Engineer: The target is an iron chaperone from an unclassified Butyrivibrio, with this sequence: MLNIERCPRNAYREGKCMTITDFINLQSDPKIKEILNDVYKTIREAIPDAEECISWNMPTFRKGKNIIHFAPAKKHLGIYPGPDAIEAFAGRLTDFNTSKGAIQFPYNKEIPYELIAEIAKWSYEQNAVE

The starting binder is a 69-residue minibinder: QLSYLSQELLAISQYAVDNELDEDDEFFNFTKEEVKIIEEAVKELEKKGLVKKYSKAYNIMKLILKKLQ

Co-folded model of the target and the binder:
């Protein structure tokens, strides 16, 4: 990743802000690119009023504050919706590895885009600030 | 009990672990504002006596701050 621009929240670097699409297009693995495009579309549609940015060098949706991040790891898609969301969805995440702030969705299994949409909606409703 | 920003940094620390990032990785080239948030999160963990509970994230944050000095 050669050029990382920040969101407008004092995160501008040299007059440019990298988009989520820019981030995705820099990924070299076409399978990972496809998964990232699918998760991007899923979250975009789930929380249409959220703003897009790169925060903490990750694709981010925000509204007043950061709502959810997503990013690729070696063998899984990482979803970072905040710890309250992970607790709220614990009963539906039993088949996945989770930590205090991350959910791992392995690339070698079907990625549950509808569940991701629900988590994004929940995190938006709990955390968005006008 | 952690602030929203400190909780977000726990997620970011897990990202670093998941991608096996070295401390020199470009991922850690955060903005001045983001570095200040890391400083505040470290202080919060120390003040609340939560360093041991969140030791992995704390150690990563301390390394980031040391590198940027």
């Amino acid at each position: 990743m050669l050029n990382i621009e920040r969101c407008p929240r004092n995160a501008y670097r040299e007059g440019k802000c990298m988009t989520i699409t820019d981030f995705i297009n820099l990924q070299s693995d076409p399978k990972i690119k496809e998964i990232l495009n699918d998760v991007y579309k899923t979250i975009r549609e789930a929380i249409p009023d959220a703003e897009e940015c790169i925060s903490w060098n990750m694709p981010t949706f925000r509204k007043g504050k950061n709502i959810i991040h997503f990013a690729p790891a070696k063998k899984h898609l990482g979803i970072y919706p905040g710890p309250d969301a992970i607790e709220a969805f614990a009963g539906r995440l039993t088949d996945f590895n989770t930590s205090k702030g991350a959910i791992q969705f392995p690339y070698n299994k079907e990625i549950p885009y509808e569940l991701i949409a629900e988590i994004a909606k929940w995190s938006y409703e709990q955390n968005a600030v006008e | 009990q952690l602030s929203y920003l400190s909780q977000e940094l726990l997620a970011i620390s897990q990202y670093a672990v998941d991608n096996e990032l070295d401390e020199d990785d470009e991922f850690f080239n955060f903005t001045k504002e983001e570095v200040k948030i890391i400083e505040e999160a470290v202080k919060e963990l120390e003040k609340k006596g939560l360093v041991k509970k969140y030791s992995k994230a704390y150690n990563i944050m301390k390394l980031i701050l040391k590198k940027l000095q």

How does it sit?

Analyst: Every structure and outcome here is a computed prediction, not a measurement. The binder's first helix lies across the target's strands, with E8 hydrogen-bonding to target N66 and H69, and D18 to target H76 and Q104. Binder L9, I12, F30, E34, I37 and I38 gather around target W56, in a loop. Each variant is compared with the template, the best design so far.

Engineer: What does Y4F/E8A/F27E do?

Analyst: Predicted binding is sharply reduced. Binder Y4 and E8 hydrogen-bond to target N66, and F27 packs on target N57. None of the replacements holds a steady contact, and the binder takes a different pose. The loss cannot be assigned to any one edit.

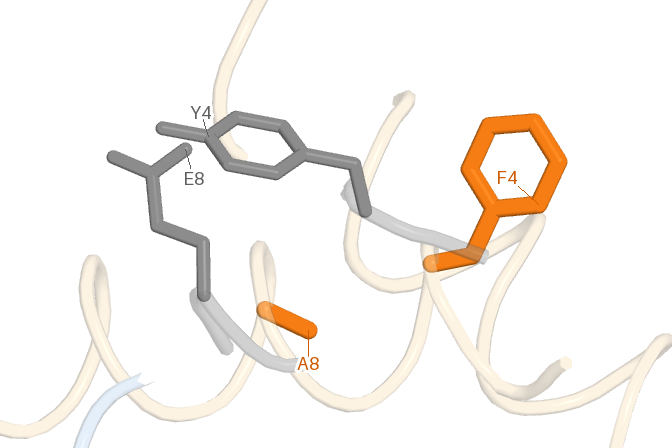
Binder edits E8A and Y4F, with the old binder laid onto the new pose; old side chains are gray, new ones orange and target residues blue, though none is near enough to draw here. Dashes in these pictures mark polar contacts in a single prediction; the text follows the consensus of the predictions, so the two can differ.

Engineer: And E20K/N29Q/T31V, in the binder's loop?

Analyst: It is far less likely to bind, by the model, which finds no reliable pose. E20 forms a salt bridge with target K74, while N29 and T31 only graze target N57 and R6. A lysine facing K74 could be repelled, but that edit is not isolated.

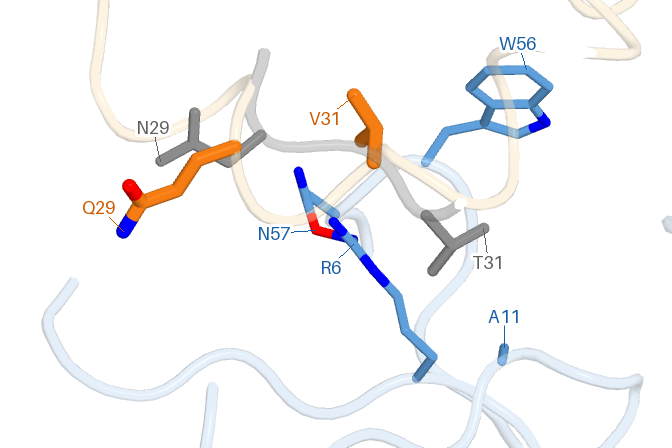
T31V and N29Q laid onto the earlier pose, with target R6, A11, W56 and N57.

Engineer: What about N19L?

Analyst: It underperforms in silico. Near the end of the first helix, N19 packs on target A73, whereas leucine just brushes target P72. The pose shifts and binder Y54 leaves target K100. This spot may suit a small polar side chain better.

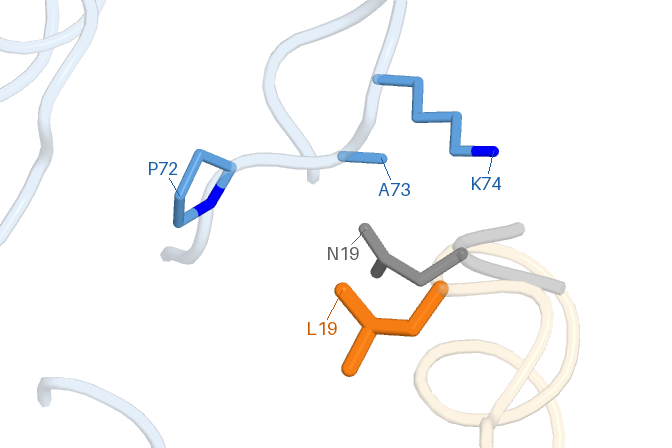
N19L with target P72, A73 and K74.

Engineer: How does Y15F fare?

Analyst: Predicted binding is essentially unchanged, so the template stays. Phenylalanine keeps the first helix's packing on target A71 and Y80 but loses M58, and binder E20's salt bridge goes too. The ring seems to matter more than its hydroxyl.

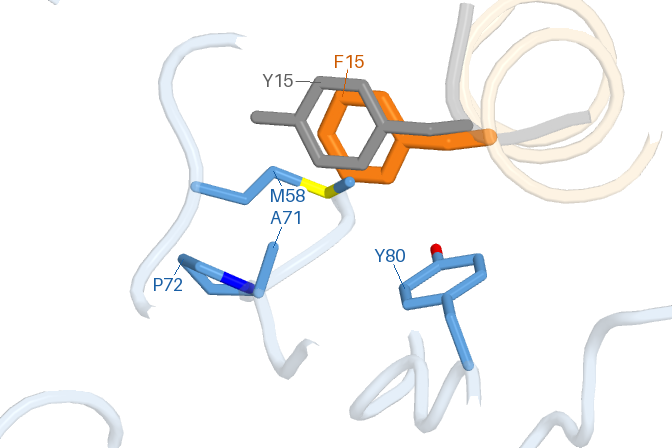
Y15F with target M58, A71, P72 and Y80.

Engineer: And E34N, in the second helix?

Analyst: The modelled interface deteriorates. E34 packs on target W56 and hydrogen-bonds to its backbone. Asparagine, shorter and neutral, keeps only the packing, and a new bond from binder Q14 to target S99 evidently does not compensate.

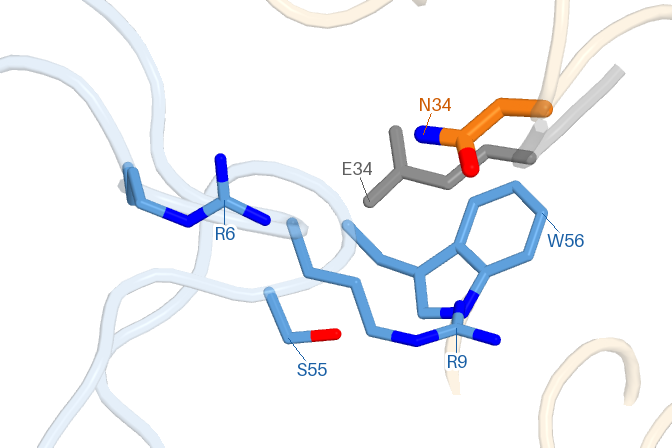
E34N with target R6, R9, S55 and W56.

Engineer: What happens with K53E?

Analyst: It is predicted to be advantageous and enters the template. This loop position only skims target K100 before and after, but an acid plausibly suits that positive neighbour better. Elsewhere, binder Q7 leaves target P83 for G82 and the I67 backbone, binder L10 reaches P83, and Y4 lets go of target K65 and N66.

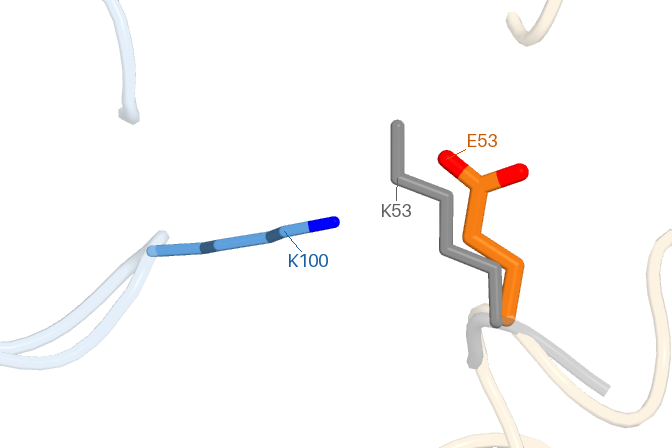
K53E with target K100.

Engineer: And I12V/K47R/I64V?

Analyst: It outperforms the template in silico, and all three edits carry forward. V12 packs on target W56 as isoleucine did, while positions 47 and 64, in the second and third helices, have no steady target contact. The pose shifts, restoring binder Y4's contacts and undoing those Q7 and L10 had gained. No single edit can take the credit.

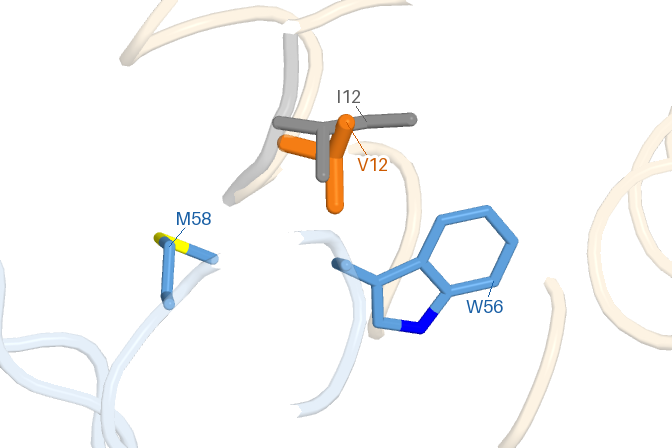
I12V with target W56 and M58.

Engineer: What does E34L do?

Analyst: Predicted binding falls steeply, and no dependable pose emerges. Leucine's side chain cannot make glutamate's hydrogen bond to the target W56 backbone, so hydrophobic bulk appears to be a poor substitute.

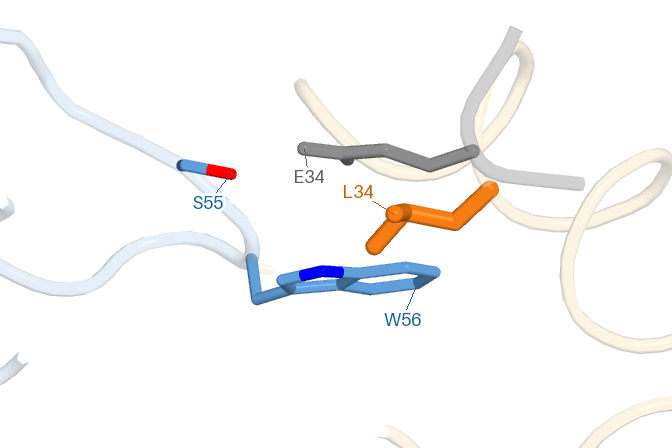
E34L laid onto the earlier pose, with target S55 and W56.

Engineer: How about E26Y/N29S/E34Q?

Analyst: This variant is less likely to bind, by the model. Y26 packs on target N57, which E26 hardly reached, but S29 loses the backbone hydrogen bond N29 makes there in the template. Q34 packs on target W56 without bonding to its backbone. The pose shifts and binder E8 also loses its hold on W56, so several causes are possible.

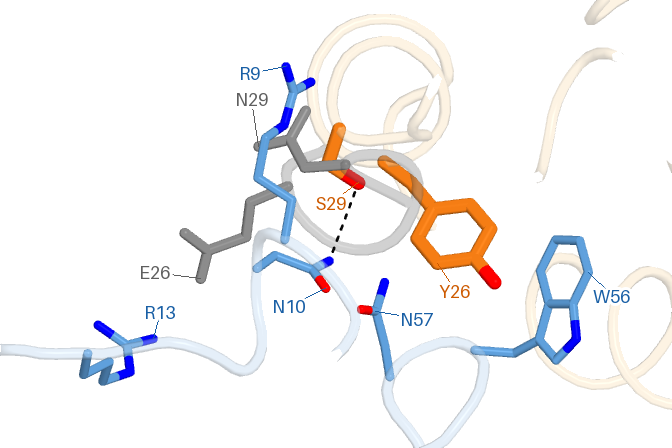
N29S and E26Y with target R9, N10, R13, W56 and N57.

Engineer: And F30Y?

Analyst: The edit is predicted to be damaging. Either ring packs on target W56 from the binder's loop, but hydrogen bonds from binder E8 to W56 and from N29 to target N57 disappear. The added hydroxyl may unsettle the fit around the tryptophan.

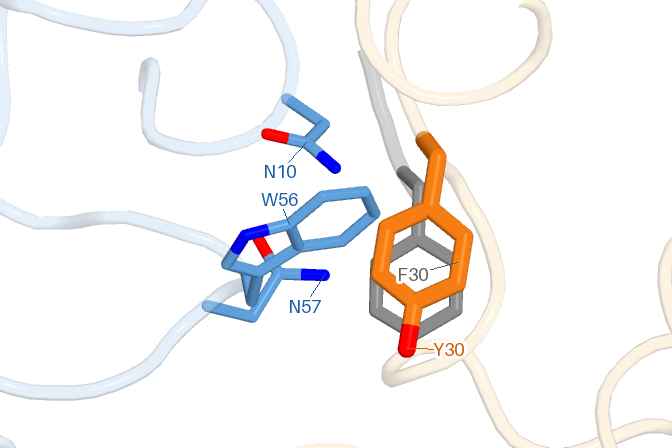
F30Y with target N10, W56 and N57.

Engineer: What about V12A?

Analyst: Predicted binding is reduced. Alanine still touches target W56, but binder L9 no longer does, and N29 loses its bond to target N57. Isoleucine and valine both fit here, so a lone methyl probably leaves the pocket underfilled.

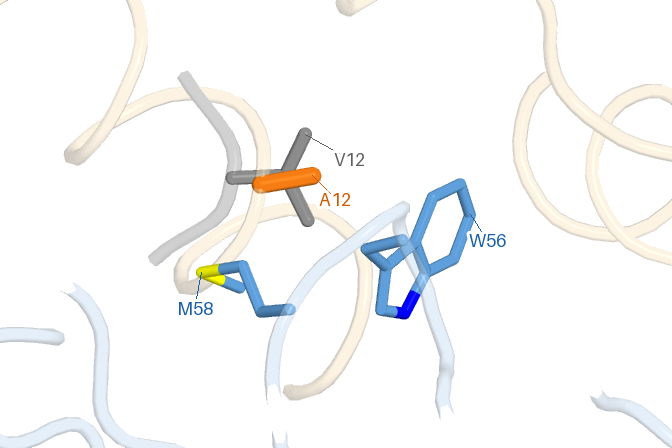
V12A with target W56 and M58.

Engineer: How does Y4F do alone?

Analyst: It underperforms in silico, despite added contacts from binder Q7, L10 and D18. At the start of the first helix, the ring still packs on target K65 and N66, but loses target N127 and the hydrogen bond to the N66 backbone. The hydroxyl seems useful in this pose, although K53E was favored while losing that bond.

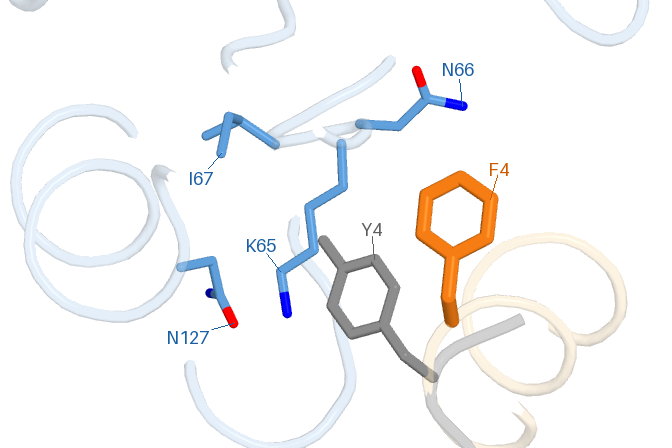
Y4F with target K65, N66, I67 and N127.

Engineer: And F27L?

Analyst: The modelled interface deteriorates severely. Leucine keeps the backbone hydrogen bond to target N57 but not the packing against it, and binder Y4 slips off target N127. A flat ring probably supports this loop contact better, though such small contact changes do not fully explain the drop.

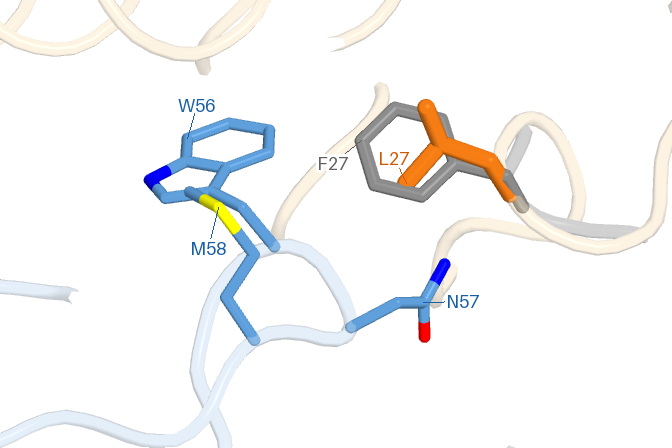
F27L with target W56, N57 and M58.

Engineer: What does L45M do?

Analyst: Predicted binding is improved, and M45 joins the template. Neither side chain at this second-helix position steadily touches the target. Binder L10 gains packing on target P83 and D18 a hydrogen bond to target H76, while Y4 loses target N127. The effect is presumably indirect, and the contacts do not settle its cause.

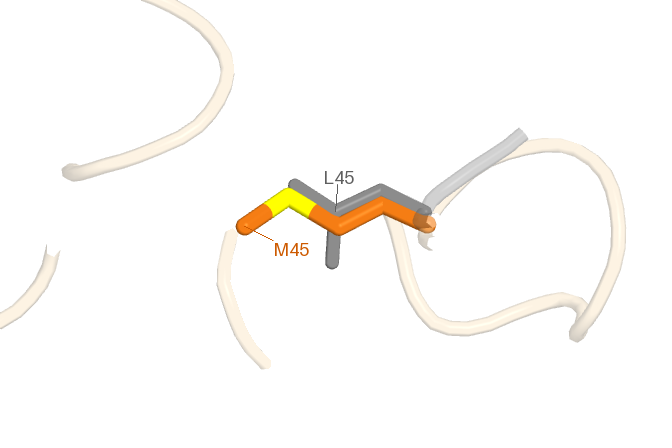
L45M, with no target residue near enough to draw.

Engineer: And E34D?

Analyst: It is less likely to bind, by the model. Aspartate keeps the charge and the packing on target W56, but seems too short to bond to its backbone. Binder L10 also loses target P83, and N29 its bond to target N57. Charge alone is apparently insufficient.

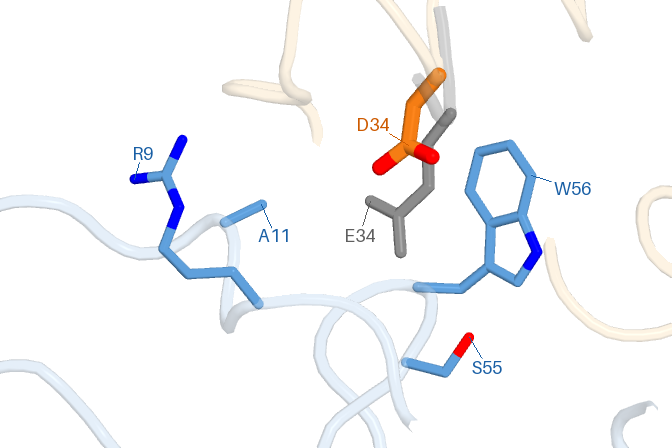
E34D with target R9, A11, S55 and W56.

Engineer: What about E34V?

Analyst: It is predicted to be highly damaging. Valine packs on target P8 and W56 but cannot make the hydrogen bond, and binder F27 and N29 both lose their backbone bonds to target N57. Regaining binder E20's salt bridge and adding F27 packing on W56 do not rescue it.

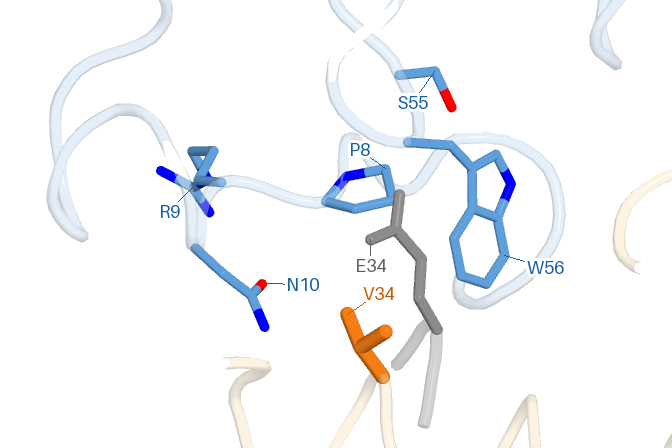
E34V with target P8, R9, N10, S55 and W56.

Engineer: Which design is best overall?

Analyst: The template carrying I12V/L45M/K47R/K53E/I64V: QLSYLSQELLAVSQYAVDNELDEDDEFFNFTKEEVKIIEEAVKEMERKGLVKEYSKAYNIMKLVLKKLQ

It is far more likely to bind than the starting design, by the model, and its interface is confidently predicted. Here binder E53 forms a salt bridge with target K100.

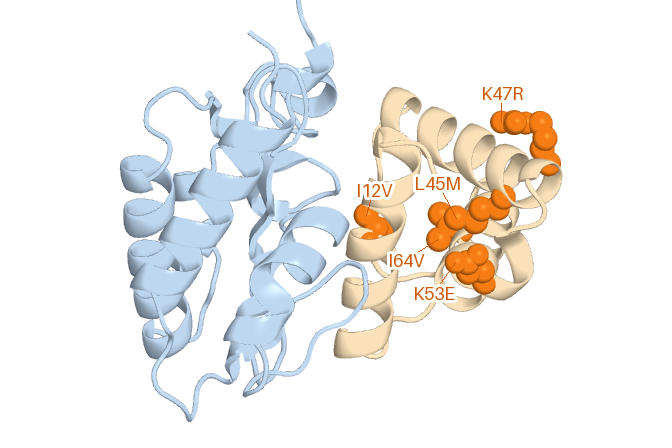
The whole final complex, with the target pale blue, the binder pale orange and side chains that differ from the start as orange spheres.

Engineer: So what does this target want from a binder?

Analyst: The predictions favor enclosing target W56 with hydrophobic side chains at binder positions 9, 12, 30, 37 and 38, including valine or isoleucine at 12 and phenylalanine at 30. They favor glutamate at 34 to reach the W56 backbone, and phenylalanine at 27 against target N57.

Along the first helix, they favor tyrosine at 4, an aromatic ring at 15 and asparagine at 19. Binder E8 and D18 supply hydrogen bonds to target H69 and H76, though neither is varied alone. An acid at 53 suits target K100, and methionine at 45 seems to help indirectly.

They disfavor shortening E34 or, especially, making it hydrophobic. They also argue against leucine at 19 or 27, alanine at 12, phenylalanine at 4 and tyrosine at 30.